The target is human tyrosine-protein phosphatase non-receptor type 20 (PTPN20).

Target sequence: IMQEFMALELKNLPGEFNSGNQPSNREKNRYRDILPYDSTRVPLGKSKDYINASYIRIVNCGEEYFYIATQGPLLSTIDDFWQMVLENNSNVIAMITREIEGGIIKCYHYWPISLKKPLELKHFRVFLENYQILQYFIIRMFQVVEKSTGTSHSVKQLQFTKWPDHGTPASADSFIKYIRYARKSHLTGPMVVHCSAGIGRTGVFLCVDVVFCAIVKNCSFNIMDIVAQMREQRSGMVQTKEQYHFCYDIVLEV

Starting nanobody, numbered sequentially along its chain: QVQLQESGGGLVQPGGSLRLSCAASGFTFSSYRMSWVRQAPGEGREWVSSISSSGGSTDYADSVKGRFTIARDNVKNTLYLLMDSLKSDDTAVYYCAKEGSSTSDSSPDSFDSWGQGTQVTVSS

Backbone model:
Amino acid sequence: IMQEFMALELKNLPGEFNSGNQPSNREKNRYRDILPYDSTRVPLGKSKDYINASYIRIVNCGEEYFYIATQGPLLSTIDDFWQMVLENNSNVIAMITREIEGGIIKCYHYWPISLKKPLELKHFRVFLENYQILQYFIIRMFQVVEKSTGTSHSVKQLQFTKWPDHGTPASADSFIKYIRYARKSHLTGPMVVHCSAGIGRTGVFLCVDVVFCAIVKNCSFNIMDIVAQMREQRSGMVQTKEQYHFCYDIVLEV
Amino acid sequence: QVQLQESGGGLVQPGGSLRLSCAASGFTFSSYRMSWVRQAPGEGREWVSSISSSGGSTDYADSVKGRFTIARDNVKNTLYLLMDSLKSDDTAVYYCAKEGSSTSDSSPDSFDSWGQGTQVTVSS
């Protein structure tokens, strides 16, 4: 396990970060050194505007699993985030962070605060239709109304709340239930998955989701190969050796 | 037949205390993780607290941590919630819930049985 992670760390990957490094886009990045590759970044609208987000396609046993890995939205990028979700027809957002952890802001509160007041965006209005606060995650049902047409789009957000401030969860059980529910909730478009930076906990989520799908189909899988595929499409996916080891720990629990 | 009956709710002033009970029958109480869940009118459901089958492990929602205490008596087949320093935000119907073995699309948690609830009202 450790030797696999070290091999992944040493691998040279070709790719450029020109769009994320532009001075005009610097304020759109939560972390200056965590950027999407130019070739796999998610474009916004016809102008292909910038958001810190990457398309991720993982192939295992002839099946393709499609995700958007992204940072936790900033106050200045909330409109862009919802535009990305809707332009890609995504119905699931997996948020693997609390807004504040250890006194540090990890992700801005980018959704309507209450059932009573919608979030007003430039082209959309986002309503919180319902929510449930579970032991290990929060389910939020949103209706997004396009102002120009009056059409509605349903989005389910699943916020995992049990990731410790440091390290990885001591028990995999809560995270397993979270991932399985997210997969069952998926209907359209890529799953949008984020934590704070969109590479660490997000990488663990993607890896384990692919493995669970493989197990259901009685198909082989290779965690090192899955992580290698992710890293080709967004730099540094599965950020630490502890997170890499946790992917294996989760599989053993299943 | 699983039966869960909550009691001990009522009207209380802010800063006050209440003790909720849940009498369990129809299953081997000591074999199951148990929880409290609440729901205020016009709001979503909120998990409050859980306790392991033995009582050795407890967990609390951040909204109640330090103010509420979950306990169980496996001899009397009773689950408890001790609520201190009550706030208006604690006003809700409180439900006792039994953990099952599976999660379904209609129930994204692991609970398979619920009580009818007891009303807690905190008003100034």
């Amino acid at each position: 396990i450790m030797q696999e992670f070290m091999a992944l760390e040493l691998k040279n990957l070709p790719g450029e970060f020109n769009s994320g490094n532009q001075p005009s886009n610097r304020e759109k990045n939560r972390y200056r050194d965590i950027l999407p590759y130019d070739s796999t970044r998610v474009p916004l609208g016809k102008s292909k505007d910038y958001i810190n987000a990457s398309y991720i396609r993982i192939v295992n046993c002839g099946e393709e699993y499609f995700y958007i890995a992204t940072q936790g939205p900033l106050l200045s990028t909330i409109d862009d985030f919802w535009q990305m979700v809707l332009e890609n027809n995504s119905n699931v957002i997996a948020m693997i962070t609390r807004e504040i952890e250890g006194g540090i802001i990890k992700c801005y509160h980018y959704w309507p605060i209450s059932l009573k007041k919608p979030l007003e965006l430039k082209h959309f209005r986002v309503f919180l239709e319902n929510y449930q606060i579970l032991q290990y995650f929060i389910i939020r049902m949103f209706q997004v109304v396009e102002k120009s047409t009056g059409t509605s789009h349903s989005v389910k957000q699943l916020q995992f709340t049990k990731w410790p401030d440091h390290g990885t969860p001591a028990s995999a059980d809560s995270f397993i239930k979270y991932i399985r529910y997210a997969r069952k909730s998926h209907l359209t478009g890529p799953m949008v998955v984020h934590c704070s930076a969109g590479i660490g906990r997000t990488g663990v989520f993607l890896c384990v989701d692919v493995v669970f799908c493989a197990i259901v189909k009685n198909c082989s899988f290779n965690i090192m190969d899955i992580v290698a595929q992710m890293r080709e499409q967004r730099s540094g996916m599965v950020q630490t050796k502890e997170q890499y080891h946790f992917c294996y720990d989760i599989v053993l629990e299943v | 037949q699983v039966q869960l009956q909550e009691s001990g709710g009522g009207l209380v002033q802010p800063g006050g205390s209440l003790r909720l009970s849940c009498a369990a029958s129809g299953f081997t109480f000591s074999s199951y993780r148990m929880s409290w869940v609440r729901q205020a009118p016009g709001e979503g459901r909120e998990w409050v607290s859980s306790i392991s089958s033995s009582g050795g492990s407890t967990d609390y929602a951040d909204s109640v941590k330090g103010r509420f205490t979950i306990a169980r008596d496996n001899v009397k087949n009773t689950l408890y919630l001790l609520m201190d320093s009550l706030k208006s935000d604690d006003t809700a119907v409180y439900y006792c819930a039994k953990e099952g073995s599976s999660t379904s699309d209609s129930s994204p948690d692991s609970f398979d049985s619920w009580g009818q609830g007891t009303q807690v009202t905190v008003s100034s």

All structures and binding effects here are computed estimates that only experiments could confirm.

## Trial 1

Problem: The binder's D109→N variant and the starting design bind about equally. True or false?

Solution: False; the variant is predicted to bind worse. Removing this charge in the CDR3 loop lets the side chain settle against target L134, but binder P108 loses target I139 and Y181. That loss may outweigh the gains, which include a salt bridge from binder D62 to target K162. The start remains the running best.

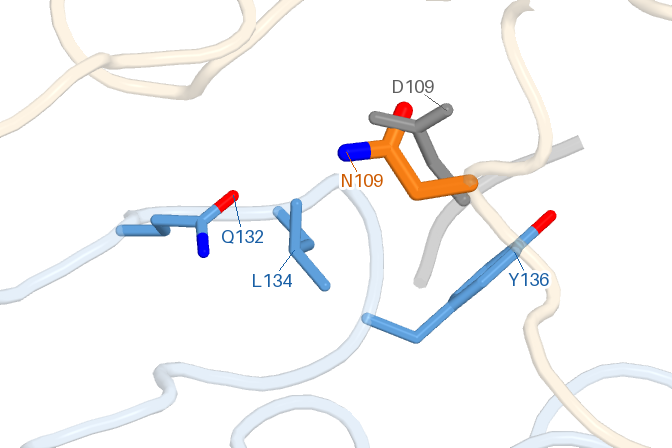
D109→N near target Q132, L134 and Y136, with the old side chain gray, the new one orange and target residues blue. In every panel, a dashed line is a polar contact in that particular model; only those that persist from model to model count as bonds in the text.

## Trial 2

Problem: Rate S102→W/S104→L/D105→Y: helps, hurts, or neutral?

Solution: It hurts predicted binding and is set aside. These small CDR3 residues originally make little or no contact. In a shifted pose, binder W102 meets target I176, K177 and R180, binder L104 reaches target R180, F212, I215 and V216, and binder Y105 touches target V216. Binder P108 loses target I139, but the contacts do not readily explain the decline.

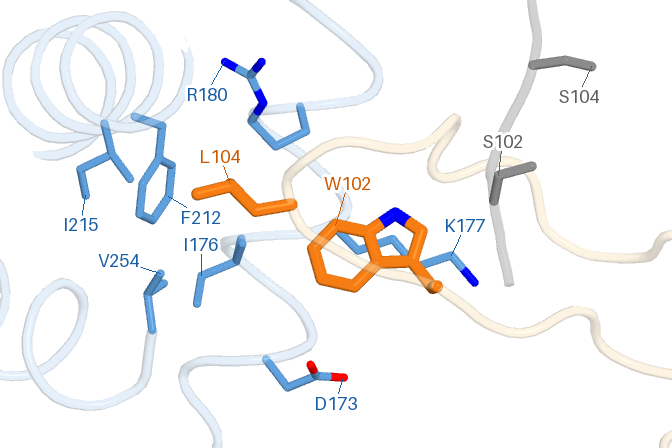
S104→L and S102→W near target I176, K177, R180, F212 and I215, with the old binder laid onto the new pose.

## Trial 3

Problem: What happens to binding in the S102→W/S104→L/D105→Y/S106→D/S110→Y variant?

Solution: It is predicted to rise, making this the running best. The pose shifts, and binder W102, L104 and Y105 again cover the target's helices, with the leucine also reaching target V254. Binder position 106 stays out of contact, while Y110 lies against target L134 and F137, where serine only grazed target K177. The two mutations added since trial 2 together reverse its outcome; the contacts suggest the aromatic ring matters more, though it is not tested alone.

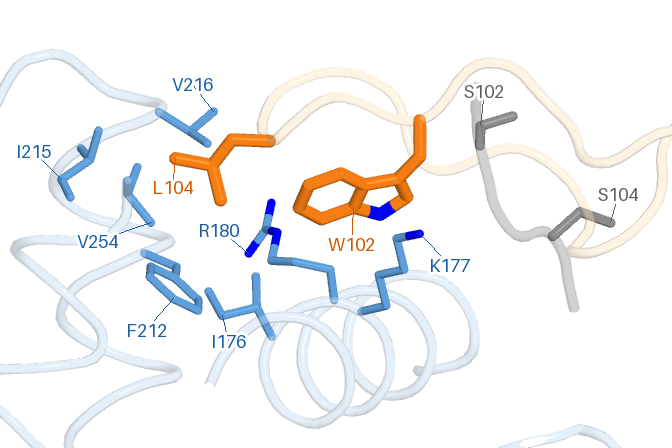
S104→L and S102→W near target I176, R180, F212, V216 and V254, with the old binder laid onto the new pose.

## Trial 4

Problem: Can I order Y105→I/S107→W without worrying about losing binding?

Solution: Yes, predicted binding holds steady. Isoleucine touches target V216 as tyrosine does. Binder W107 keeps serine's backbone hydrogen bond to target K184 and adds packing against target K177, Y181 and K184. Losses elsewhere, including binder L104's contact with target V216, may cancel that gain. Neither mutation is kept.

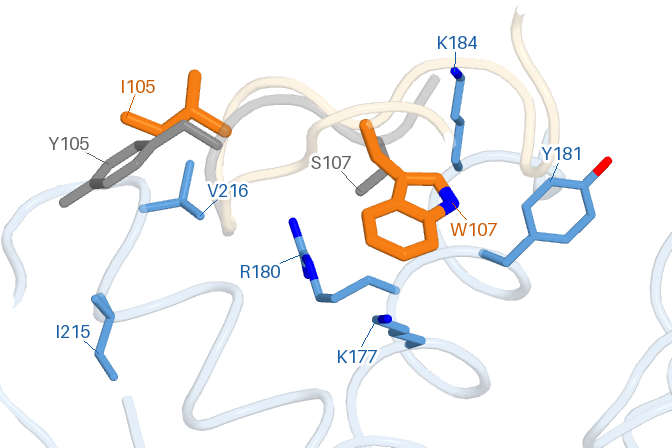
S107→W and Y105→I near target K177, Y181, K184 and V216.

## Trial 5

Problem: Which better describes L104→M/P108→W/F111→M: a stronger binder than the running best, or a weaker one?

Solution: A weaker one, as modelled, so it is dropped. Binder M104 lacks leucine's contacts with target I215 and V216, and binder M111 loses phenylalanine's contact with target L134. Binder W108 gains target K177 but replaces a loop-stiffening proline. Poorer hydrophobic fit or a looser loop could be responsible.

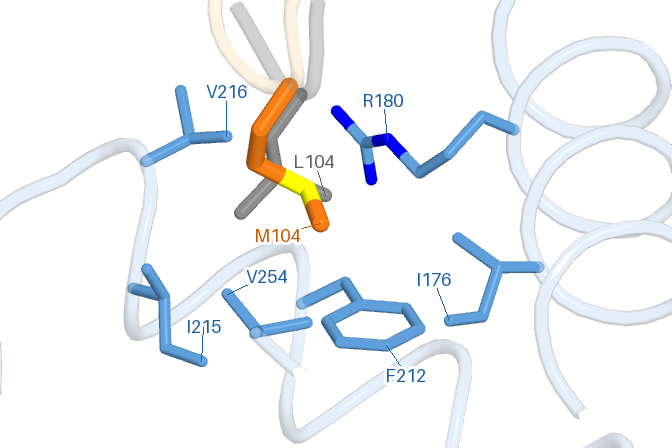
L104→M among target R180, F212, I215, V216 and V254.

## Trial 6

Problem: The S50→G/D106→S/S107→F variant and the running best bind about equally. True or false?

Solution: False; it is predicted to bind better and becomes the running best. Binder F107 retains the backbone bond to target K184 and adds packing against target R180, Y181 and K184. Their aromatic ring and long aliphatic stems plausibly suit a nonpolar partner. Binder G50, in CDR2, gives up a faint touch on target Q135, and binder position 106 still contacts nothing, though either could contribute indirectly.

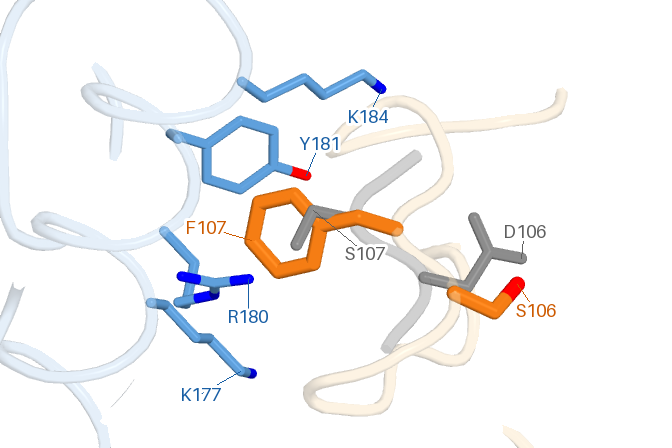
S107→F and D106→S with target R180, Y181 and K184.

## Trial 7

Problem: Rate S101→R/F107→L/Y110→W: helps, hurts, or neutral?

Solution: It hurts slightly in the prediction, and the running best stands. Binder position 101 remains unengaged, and L107 keeps phenylalanine's partners. Binder W110 gains target Y136 and K177 but loses target Y181. Two polar links also disappear: binder R33 to target Q135, and binder E99 to target K177. The bulkier ring may be unsettling its neighbors.

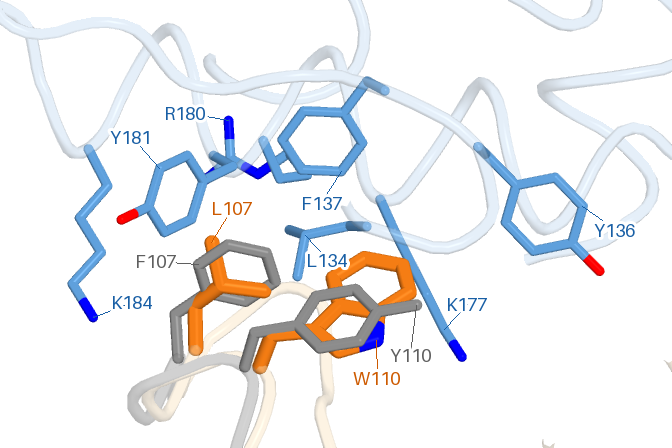
Y110→W and F107→L near target L134, Y136, F137, K177 and Y181.

## Trial 8

Problem: What happens to binding in the D109→E variant?

Solution: It is expected to stay put, and the mutation is not adopted. The longer acid preserves the salt bridge to target K184 and adds a hydrogen bond to target Y181. Nearby packing is both gained and lost, perhaps evening things out.

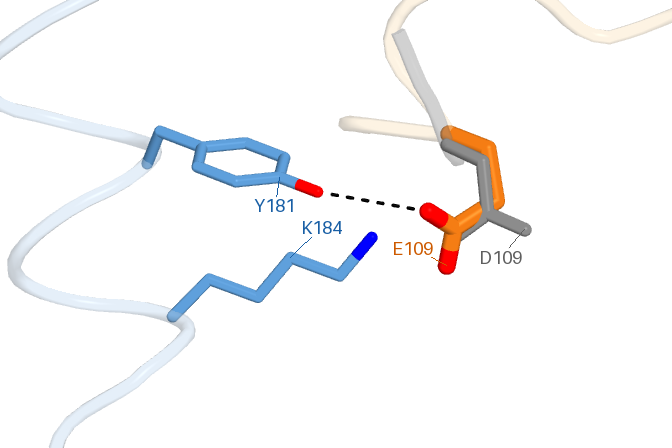
D109→E beside target Y181 and K184.

## Trial 9

Problem: Can I order G100→A without worrying about losing binding?

Solution: Yes, computed binding stays about level. Neither residue makes lasting contact with the target, and CDR3 seems to have room for the extra methyl group. The running best is unchanged.

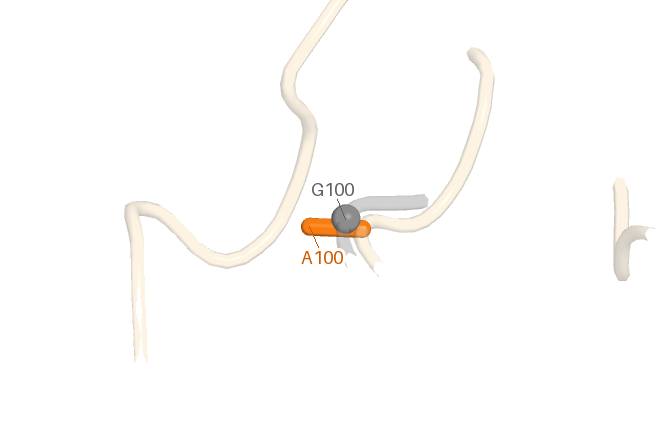
G100→A, with no target residue close enough to draw.

## Trial 10

Problem: Is G100→A/F107→L/D109→E a stronger binder than the running best, or a weaker one?

Solution: A slightly stronger one, by prediction, and all three mutations carry forward. Binder L107 keeps target R180 and K184 but releases Y181. In the binder, E109 only brushes the target where aspartate formed a salt bridge, A100 remains unengaged, and L104 regains target V216. The other two mutations are neutral alone, so leucine may help in this combination, though the contacts give no clear reason.

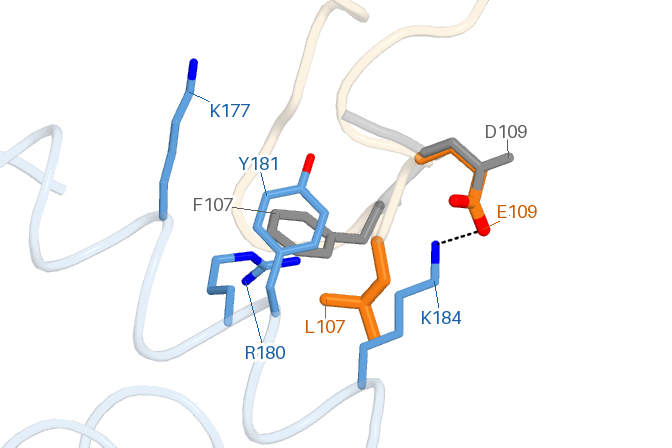
F107→L and D109→E near target R180, Y181 and K184.

## Trial 11

Problem: The R33→H/L107→E variant and the running best bind about equally. True or false?

Solution: False; it is predicted to bind far worse and is discarded. In CDR1, the shorter histidine loses arginine's hydrogen bond to target Q135. Binder E107 forms a salt bridge with target R180 but gives up leucine's packing and backbone bond, while binder L104 loses target F212 and V216. Charge pairing apparently cannot cover these losses, although either mutation could be to blame.

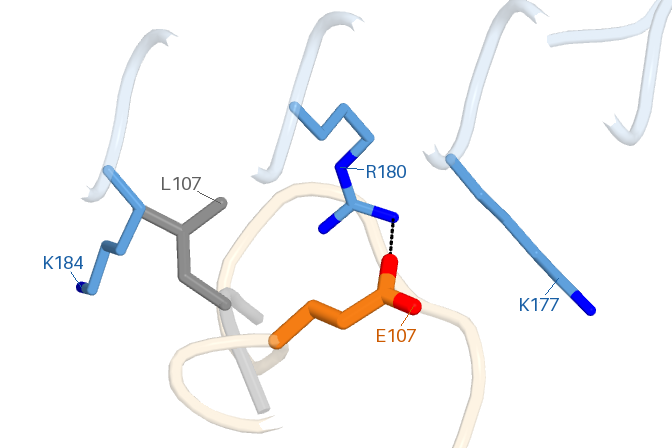
L107→E beside target K177, R180 and K184.

## Trial 12

Problem: Rate S101→R/S106→D: helps, hurts, or neutral?

Solution: Neutral, as computed. Neither CDR3 position holds onto the target before or after, which probably explains why charges are tolerated here. The running best keeps both serines.

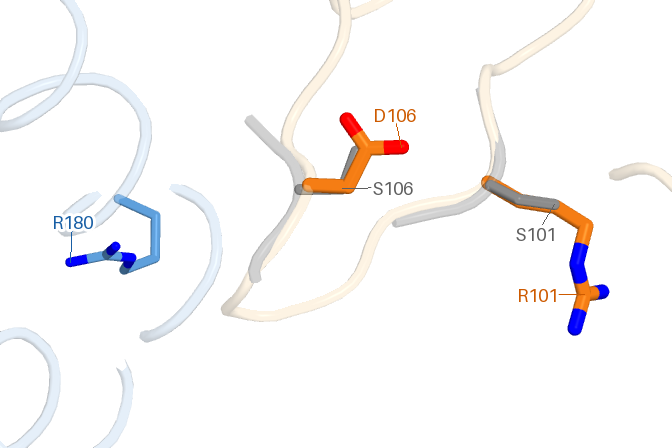
S106→D and S101→R with target R180.

## Trial 13

Problem: What happens to binding in the G50→A/S101→R/E109→D variant?

Solution: Predicted binding hardly moves, so nothing carries forward. Binder positions 50 and 101 stay clear of the target, and binder D109 restores the salt bridge to target K184. That may be offset by binder L104 losing target V254, and binder P108 and Y110 losing backbone bonds to target Y181.

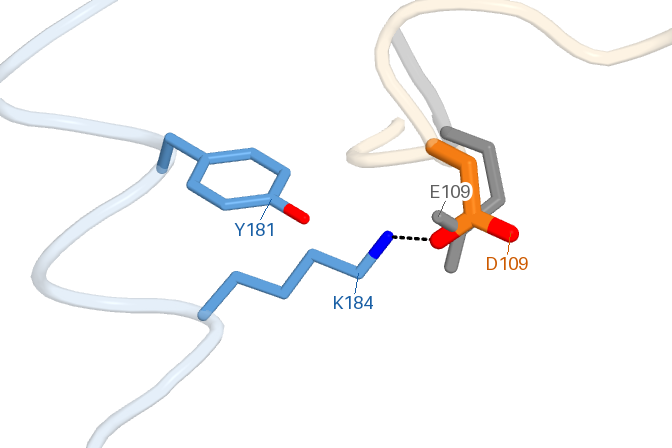
E109→D beside target Y181 and K184.

## Trial 14

Problem: Can I order E99→D/L107→N without worrying about losing binding?

Solution: No, predicted binding drops sharply, and the running best stands. The variant cannot be placed reliably on the target, so only the old contacts offer clues. Shortening binder E99 may break its salt bridge to target K177, and polar asparagine may poorly replace leucine against target R180 and K184.

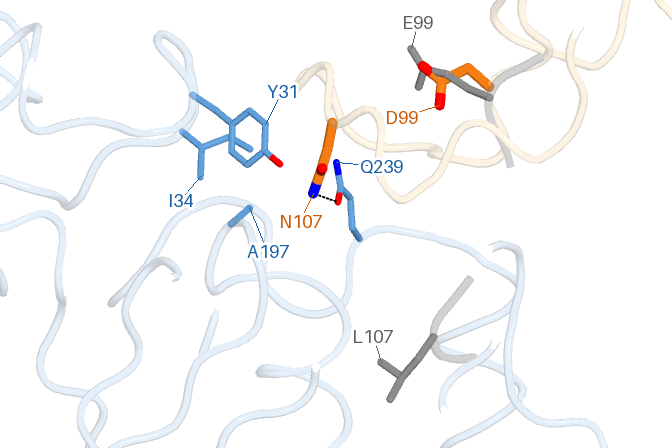
L107→N and E99→D with target Y31, I34, A197 and Q239, the old binder laid onto the new, uncertain pose.

## What the predictions favor

The overall best is the design from trial 10: QVQLQESGGGLVQPGGSLRLSCAASGFTFSSYRMSWVRQAPGEGREWVSGISSSGGSTDYADSVKGRFTIARDNVKNTLYLLMDSLKSDDTAVYYCAKEASWTLYSLPEYFDSWGQGTQVTVSS

It carries S50→G/G100→A/S102→W/S104→L/D105→Y/S107→L/D109→E/S110→Y and is predicted to bind far better than the start, with a confidently modelled interface.

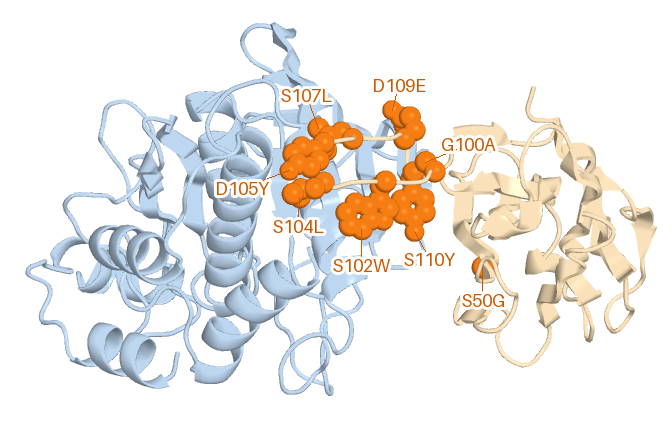
The final complex, with the target pale blue, the binder pale orange and side chains that differ from the start as orange spheres.

The predictions favor keeping the original anchors: binder framework residues 43 to 47 along target Y131 to Q135, and hydrogen bonds from binder R33 and D59 to target Q135.

In CDR3, they favor hydrophobic side chains working together: binder W102 against target I176 and K177, binder L104 among target F212, I215, V216 and V254, and binder Y110 across target L134, F137 and Y181. Binder position 105 appears to accept tyrosine or isoleucine beside target V216, and position 107 suits leucine or phenylalanine against target R180 and K184. Binder E99 pairs with target K177, while binder position 109 takes either acid and positions 100, 101 and 106 appear tolerant.

The predictions disfavor asparagine at binder position 109 in the starting design, and enlarging positions 102, 104 and 105 without support elsewhere in the loop. The largest predicted losses come from a polar or charged residue at position 107 combined with shortening binder R33 or E99.